Designing a minibinder against ribonuclease VapC

The starting design is a 65-residue helical minibinder whose second helix lies along its target, ribonuclease VapC from Glycomyces. All structures here are computed, and every rise or fall in binding is a prediction that no measurement has confirmed.

Target sequence: MIVVDASVLAPALVSFSDSDRRLRAALQEHELAAPGHVNLEVMSILRKYCRRKVLTEERAALAFFDLCELDLERVPTAAFELRIWELRHNFTSYDAAYVALAERFAAELWTFDRKLAAAPGADCVIRVPDSD

Starting design: REALFEEFRRQFRQMLREDGPEVAFFSFLNYIFKELGVGDVDDDDPELDELIASLHEQFKEFQRQ

This is the structural model for those sequences.
């Protein structure tokens, strides 16, 4: 099991290159989990892609439907909100939700956010997915 | 602001070589949005649009290799 954030999910849902296949294959080897608000974060990113004209409305709709069909365990943050609060000095509350969930599952957190991956204070491995 | 955008262009070229074109483009775009504080508010920003267009063009050129 791994915890994934919107920075990993959004590119994985919109890309069709050889690099996309590698990321999707890596994700398919794991059970996936995220905090319950993850879909909203992905939709916000897809909306920005369309507004900045780097993604067509048609492709964004396909990515949205794929997100809705994705076998992803979405965990309500109430189950670990005390830990989110404890992490507030090193992470935003949104980032801390991902960290706390990964700690709770004894799982890695996968993110493309280098600042999140470099931040101290997590009791989990935070990994930037393989870029080589 | 121009110096920052030139730095983003340089970083992106390096990422294309290391991470591949499509994952690198969308991942880097999200990084830029965070660094610049781009939210859900519909603000016009022609300089940002020009930056994004130039990165998108680099991405498309890399795919043609």
């Amino acid at each position: 099991m791994i915890v994934v954030d919107a920075s990993v999910l959004a590119p994985a849902l919109v890309s069709f290159s050889d690099s996309d296949r590698r990321l999707r294959a890596a994700l398919q080897e794991h059970e996936l989990a995220a905090p319950g608000h993850v879909n909203l974060e992905v939709m916000s990113i897809l909306r920005k892609y369309c507004r900045r004209k780097v993604l067509t409305e048609e492709r964004a709709a396909l990515a949205f439907f794929d997100l809705c069909e994705l076998d992803l365990e979405r965990v309500p943050t109430a189950a670990f909100e005390l830990r989110i609060w404890e992490l507030r000095h090193n992470f935003t509350s949104y980032d801390a939700a991902y960290v706390a969930l990964a700690e709770r599952f004894a799982a890695e957190l996968w993110t493309f956010d280098r600042k999140l991956a470099a931040a101290p204070g997590a009791d989990c491995v935070i990994r930037v997915p393989d870029s080589d | 602001r121009e110096a920052l955008f030139e730095e983003f262009r340089r970083q992106f070229r390096q990422m294309l070589r290391e991470d591949g074109p499509e994952v690198a483009f969308f991942s880097f775009l999200n990084y830029i949005f965070k660094e610049l504080g781009v939210g859900d508010v519909d603000d016009d920003d022609p300089e940002l649009d020009e930056l994004i267009a130039s990165l998108h063009e680099q991405f498309k050129e890399f795919q043609r290799q």

The binder's Val23, Phe25, Phe26, Leu29 and Phe33 cover a largely nonpolar surface that includes the target's Pro11, Val14, Tyr49, Val54 and Phe112. The binder's Lys34 and Glu35 pair with the target's Asp113 and Lys115. Beyond the second helix, an acidic loop and the third helix face the target's Arg47, Arg51 and Arg52.

Each variant changes the binder and is compared with the template, meaning the best design so far.

1. Ser27, in the second helix, rests against the target's Phe112. What does p.Ser27Ala do? Result: Computed binding goes down, and the variant cannot be placed reliably on the target. Alanine would ordinarily suit both a helix and an aromatic neighbour, so the contacts leave this unexplained.

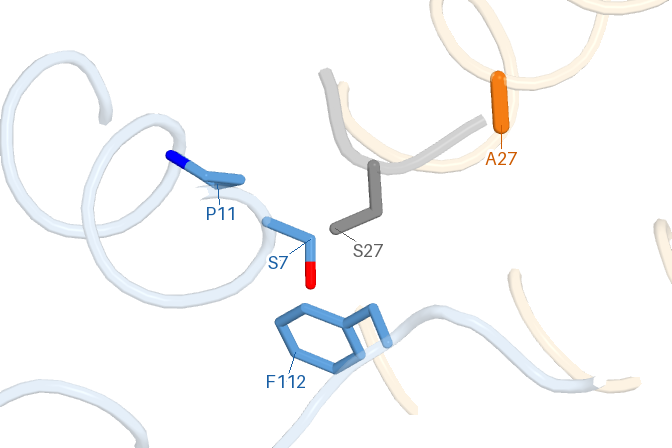
The change p.Ser27Ala is overlaid on the template's pose near target Ser7, Pro11 and Phe112, with the old side chain gray, the new one orange and target residues blue. Dashes in these pictures mark polar contacts in a single prediction; the text follows the consensus of the predictions, so the two can differ.

2. Glu22, early in the second helix, touches the target's Ser17 and hydrogen-bonds to its backbone. How does p.Glu22Lys fare? Result: Computed binding goes down, with no dependable binding position. A carboxylate can accept a hydrogen bond from a backbone amide and lysine's amino group cannot, which may explain the loss.

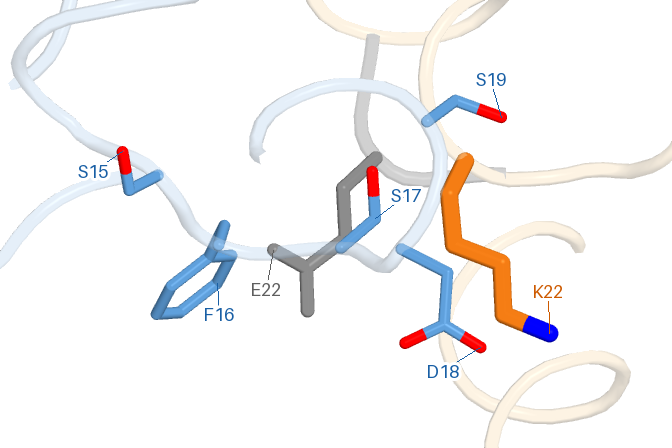
A close-up shows p.Glu22Lys beside the target stretch from Ser15 to Ser19.

3. Leu48, in the third helix, lies against the target's Arg52. What follows from p.Leu48His? Result: The variant's placement is uncertain and its computed binding goes down. Leucine probably suits the hydrocarbon stem of arginine better than a polar ring does.

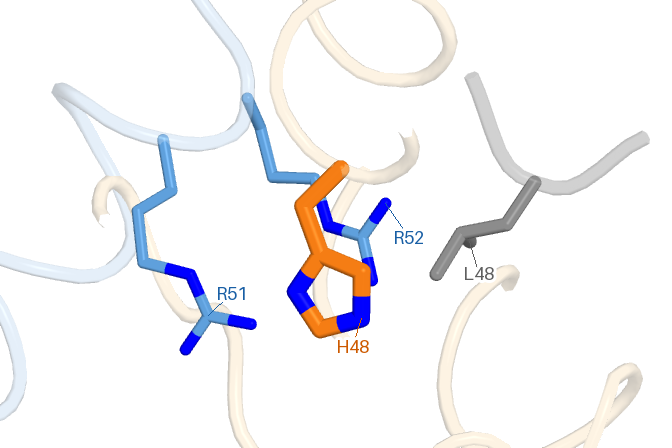
Here p.Leu48His is overlaid on the template's pose beside target Arg51 and Arg52.

4. The change p.Ser27Trp puts a large aromatic ring where serine meets the target's Phe112. Which way does the prediction move? Result: Computed binding goes down, and no trustworthy pose emerges. Crowding is plausible, although alanine also lost ground here, so size cannot account for both results.

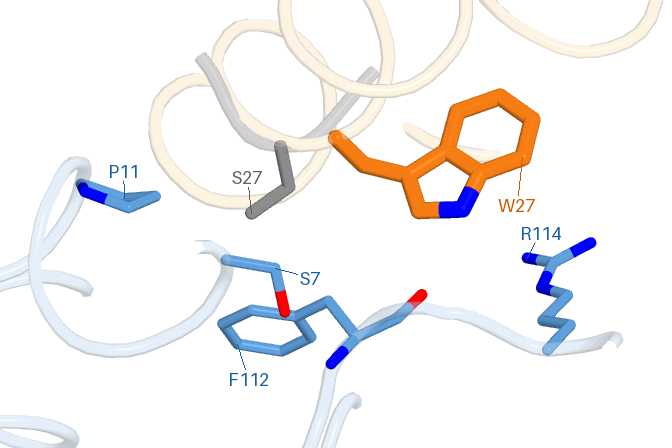
The template's pose carries an overlay of p.Ser27Trp near target Ser7, Pro11, Phe112 and Arg114.

5. Val38, in the loop after the second helix, only grazes the target's Lys48. What is the effect of p.Val38Leu? Result: Computed binding goes down, leaving the pose in doubt. So light a contact explains little, but valine's compact, branched shape may help set the loop's path.

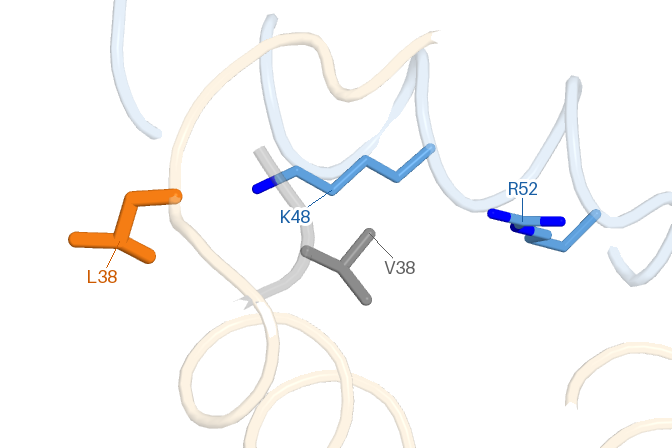
An overlay on the template's pose shows p.Val38Leu near target Lys48 and Arg52.

6. Ser27 touches the target's Phe112, while Gln58, in the third helix, has no lasting target contact. What happens when p.Ser27Ala is combined with p.Gln58Glu? Result: Computed binding goes up sharply, and both changes enter the template. Ala27 still meets Phe112, and Glu58 makes no consistent contact. The binder's Pro21, Glu22 and Val23 gain contacts with the target's Ser131, Ser15 and Pro11, respectively. Since alanine alone lowered the prediction, Glu58 evidently matters in this pairing, perhaps through the binder's own fold. Whether it would help by itself is untested.

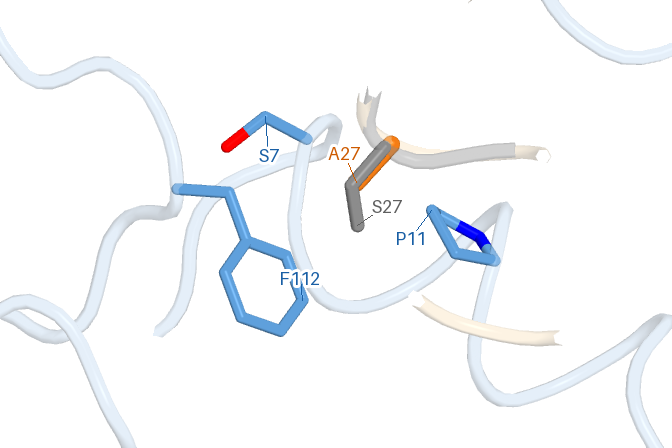
A close-up shows p.Ser27Ala with target Ser7, Pro11 and Phe112.

7. Asp45, in the acidic loop, brushes the target's Arg52. What does p.Asp45Ser bring? Result: Computed binding goes down. Serine brushes the same arginine, so the contacts show no cause. Removing a negative charge near a basic patch may weaken longer-range attraction.

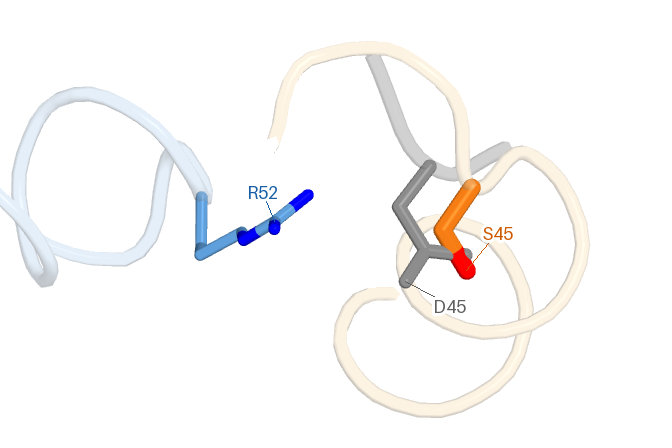
The change p.Asp45Ser is shown beside target Arg52.

8. Asp43, in the same loop, lies just within reach of the target's Arg51 and Arg52. How does p.Asp43Glu, which keeps the charge and adds one carbon, compare? Result: Computed binding goes down steeply, and the binder has no reliable placement. Charge alone seems insufficient. Aspartate's short side chain often stabilizes turns, and it may do so here.

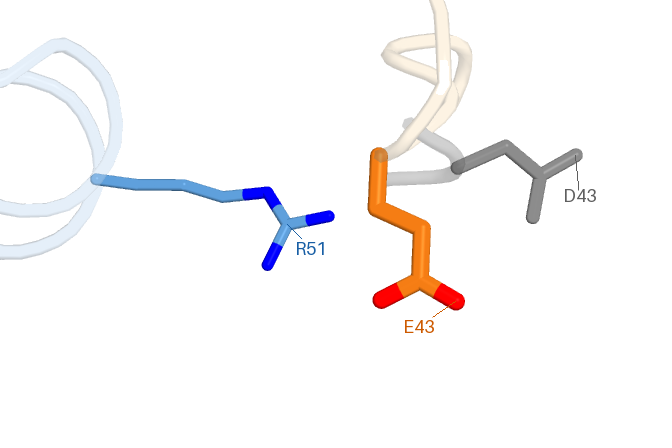
Here p.Asp43Glu is overlaid on the template's pose near target Arg51.

9. Leu29, in the second helix, nestles against the target's Tyr49 and Val54, and Asp49, in the third, forms a salt bridge with the target's Arg52. What comes of p.Leu29Tyr with p.Asp49Gln? Result: Computed binding goes down by a wide margin, without a convincing pose. Tyrosine may crowd the nonpolar contact, and neutral glutamine cannot form the salt bridge. Either or both could be responsible.

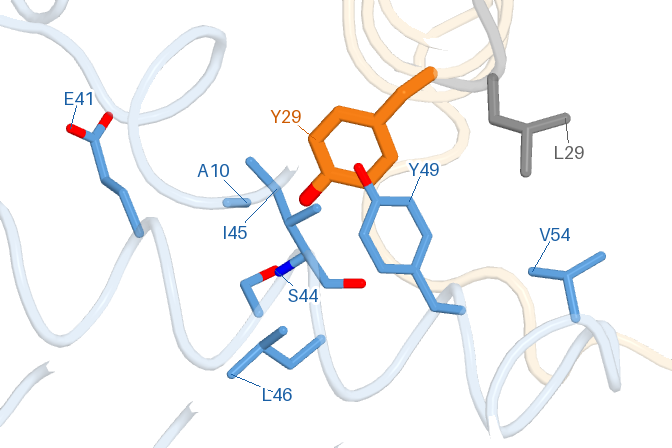
An overlay on the template's pose shows p.Leu29Tyr among target residues including Ile45, Tyr49 and Val54.

10. In the acidic loop, Asp40 hydrogen-bonds to the target's Ser44 and makes a backbone hydrogen bond with its Arg47. Asp42 touches the target's Arg51 and forms a salt bridge with it. How do p.Asp40Trp and p.Asp42Lys fare together? Result: The pose becomes unreliable and computed binding goes down heavily. The pair removes two negative charges, adds bulk and puts a positive charge near arginine. All are plausible penalties, but their shares cannot be separated.

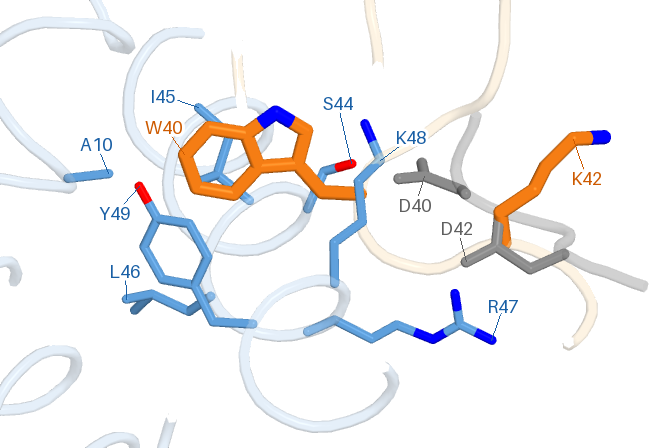
The changes p.Asp40Trp and p.Asp42Lys are overlaid on the template's pose near target residues including Ser44, Arg47 and Lys48.

11. Asn30, midway along the second helix, touches the target's Ile45 and Tyr49 and hydrogen-bonds to the tyrosine. What does p.Asn30Leu do? Result: Computed binding goes up, and this variant becomes the template. Leu30 gives up the hydrogen bond but keeps both neighbours and also reaches the target's Ser7 and Pro11. Filling this mostly nonpolar site appears to be worth more than the polar bond, and leucine's preference for helices may contribute.

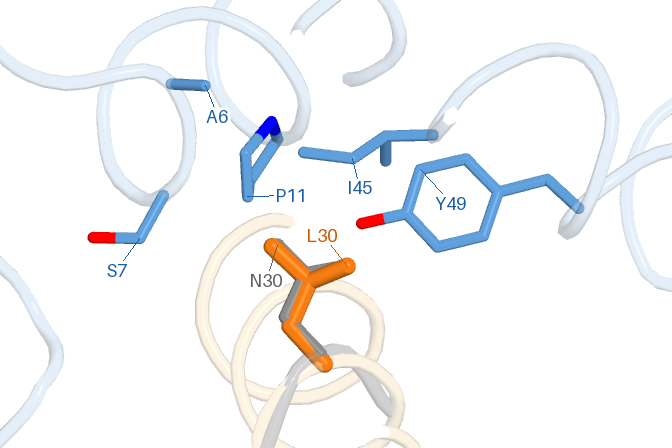
A close-up shows p.Asn30Leu among target Ala6, Ser7, Pro11, Ile45 and Tyr49.

12. The loop residue Val38 now lightly touches the target's Lys48 and Arg52. What follows when p.Val38Asp places a negative charge there? Result: Computed binding goes down greatly, with no secure pose. Nearby positive charges do not guarantee a salt bridge. Given the earlier result with leucine, the loop may depend on valine's particular shape.

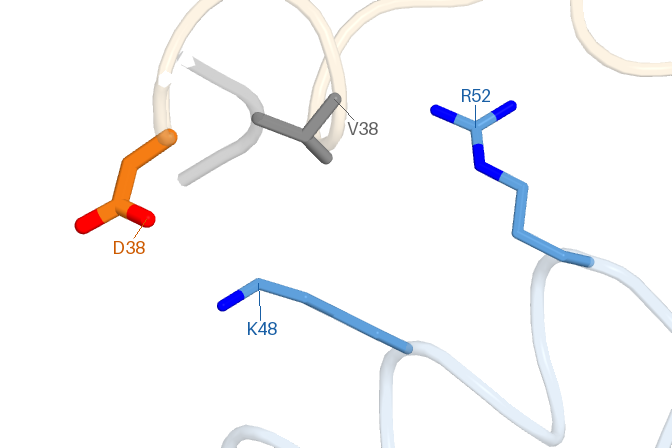
The template's pose carries an overlay of p.Val38Asp near target Lys48 and Arg52.

13. Leu48, in the third helix, still rests on the target's Arg52. How does p.Leu48Gln compare? Result: Computed binding goes down markedly, and where the variant sits is unclear. Glutamine and histidine are both more polar than leucine, which suggests that this position needs a nonpolar side chain, whether for the arginine's stem or for the binder's own packing.

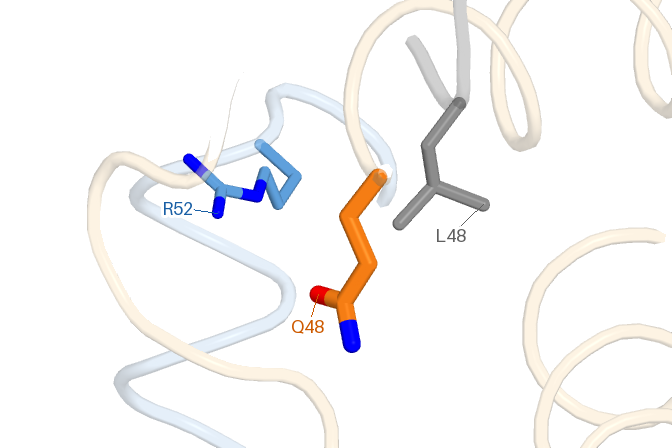
The change p.Leu48Gln is shown beside target Arg52.

14. Asp19, in the loop before the second helix, sits near the like charge of the target's Asp130. Phe33, in that helix, packs against the target's Lys48, Tyr49 and Arg52. What is the effect of p.Asp19His with p.Phe33Asp? Result: Computed binding goes down sharply, and no credible pose is found. Histidine might ease the repulsion, but aspartate cannot replace phenylalanine's broad nonpolar surface. Losing the ring is the likelier cause, though neither change is tested alone.

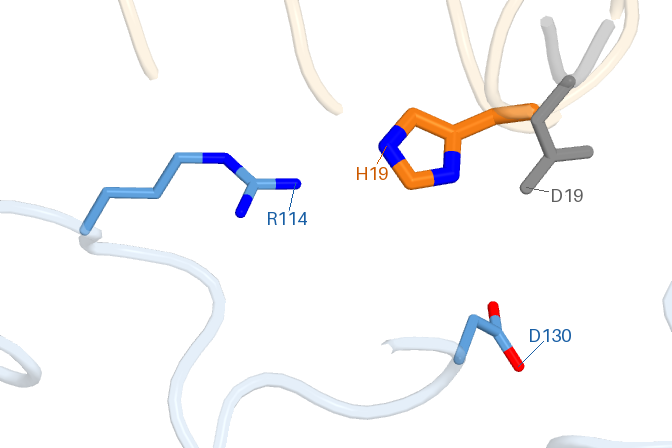
Here p.Asp19His is overlaid on the template's pose near target Arg114 and Asp130.

15. Glu22 now touches the target's Ser15, hydrogen-bonds to the backbone of its Phe16 and pairs with its Arg59, while lying near its negatively charged Asp20. Glu35, also in the second helix, pairs with the target's Lys115. What happens with p.Glu22His and p.Glu35Trp? Result: Computed binding goes down a long way, and the placement is doubtful. Giving up two salt bridges probably outweighs any relief from repulsion, but the cost cannot be assigned to either change.

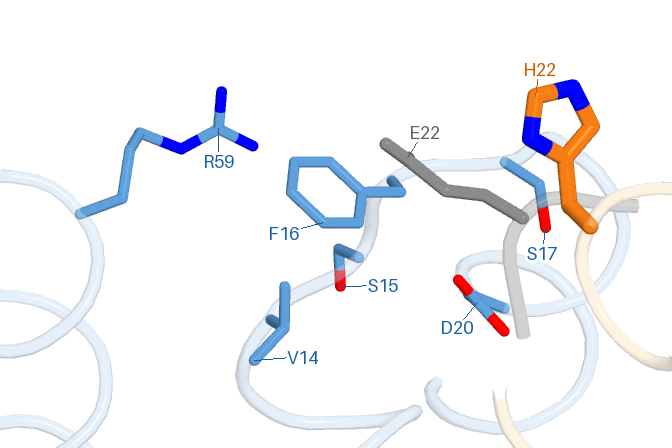
A close-up shows p.Glu22His with target residues including Ser15, Phe16, Asp20 and Arg59.

16. Pro21, just before the second helix, leans on the target's Ser19. Which way does p.Pro21Ser move the prediction? Result: Computed binding goes up, and serine is carried into the template. Ser21 hydrogen-bonds to the target's Asp20, and the binder's Glu22 gains a hydrogen bond to the target's Ser15. Meanwhile the binder's Val23 loses a backbone hydrogen bond with that serine, and its Ile52 leaves the target's Arg52. Unlike proline, serine can donate hydrogen bonds, which probably suits the acidic neighbour.

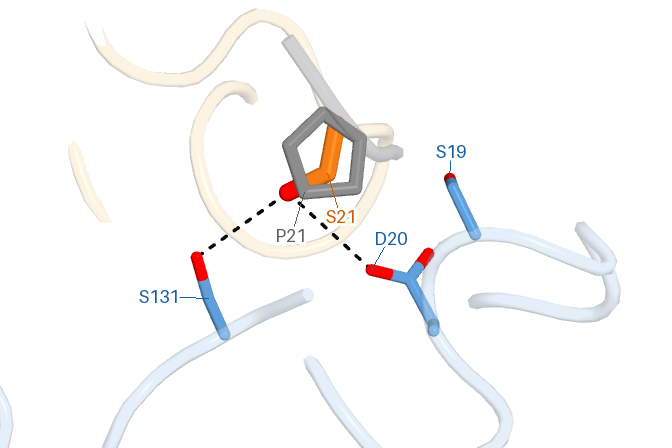
The change p.Pro21Ser is shown with target Ser19, Asp20 and Ser131.

17. The loop residue Asp19 now hydrogen-bonds to the target's Ser131. Phe26, in the second helix, packs against the target's Pro11, Val14, Tyr49 and Val54, with a backbone hydrogen bond to the tyrosine. What do p.Asp19Gln and p.Phe26Trp do together? Result: Computed binding is essentially unchanged, so the template stays. Trp26 keeps those contacts and adds the target's Leu55, while Gln19 loses its hydrogen bond and only skims the target's Arg114 and C-terminal tail. Elsewhere, the binder's Glu22 gains contact with the target's Ser17, and its Asp43 and Ile52 with the target's Arg52, while its Val38 stops packing on the target's Lys48. Gains and losses may cancel, or both changes may be neutral.

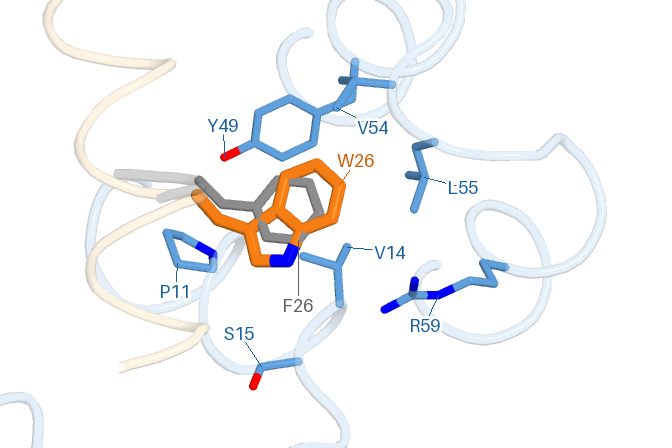
A close-up shows p.Phe26Trp among target residues including Pro11, Val14, Tyr49, Val54 and Leu55.

The best design overall is variant 16, which carries p.Pro21Ser, p.Ser27Ala, p.Asn30Leu and p.Gln58Glu. Its computed binding is far above that of the starting design, and its interface is predicted with confidence.

Final design: REALFEEFRRQFRQMLREDGSEVAFFAFLLYIFKELGVGDVDDDDPELDELIASLHEEFKEFQRQ

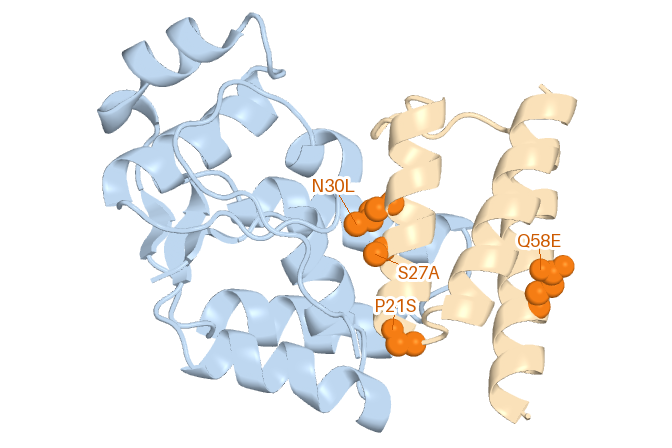
The whole final complex is shown with the target pale blue, the binder pale orange and the side chains that differ from the start as orange spheres.

For this target, the predictions favor a nonpolar face on the binder's second helix, built from Val23, Phe25, Phe26, Leu29, Leu30 and Phe33, covering the target's Pro11, Ile45, Tyr49, Val54 and Phe112. Leucine is preferred to asparagine at binder position 30, and tryptophan appears tolerated at 26, at least alongside Gln19. Alanine at 27 is favored together with glutamate at 58, but not alone.

Around that face, the predictions favor matched polar partners. The binder's Ser21 meets the target's Asp20, and the binder's Glu22, Lys34 and Glu35 pair with the target's Arg59, Asp113 and Lys115, respectively. The target's basic patch of Arg47, Arg51 and Arg52 appears to suit the binder's aspartates at 40, 42, 43, 45 and 49, together with its nonpolar Leu48. The support for binder positions 29, 33, 35, 40, 42 and 49 rests on modelled contacts and paired changes, so their individual importance is less certain.

In the binder, the predictions argue against tryptophan at 27, lysine at 22, polar side chains at 48 and stripping negative charge from the acidic loop. They also favor keeping Val38 and Asp43, where even conservative changes lower computed binding despite little initial contact with the target.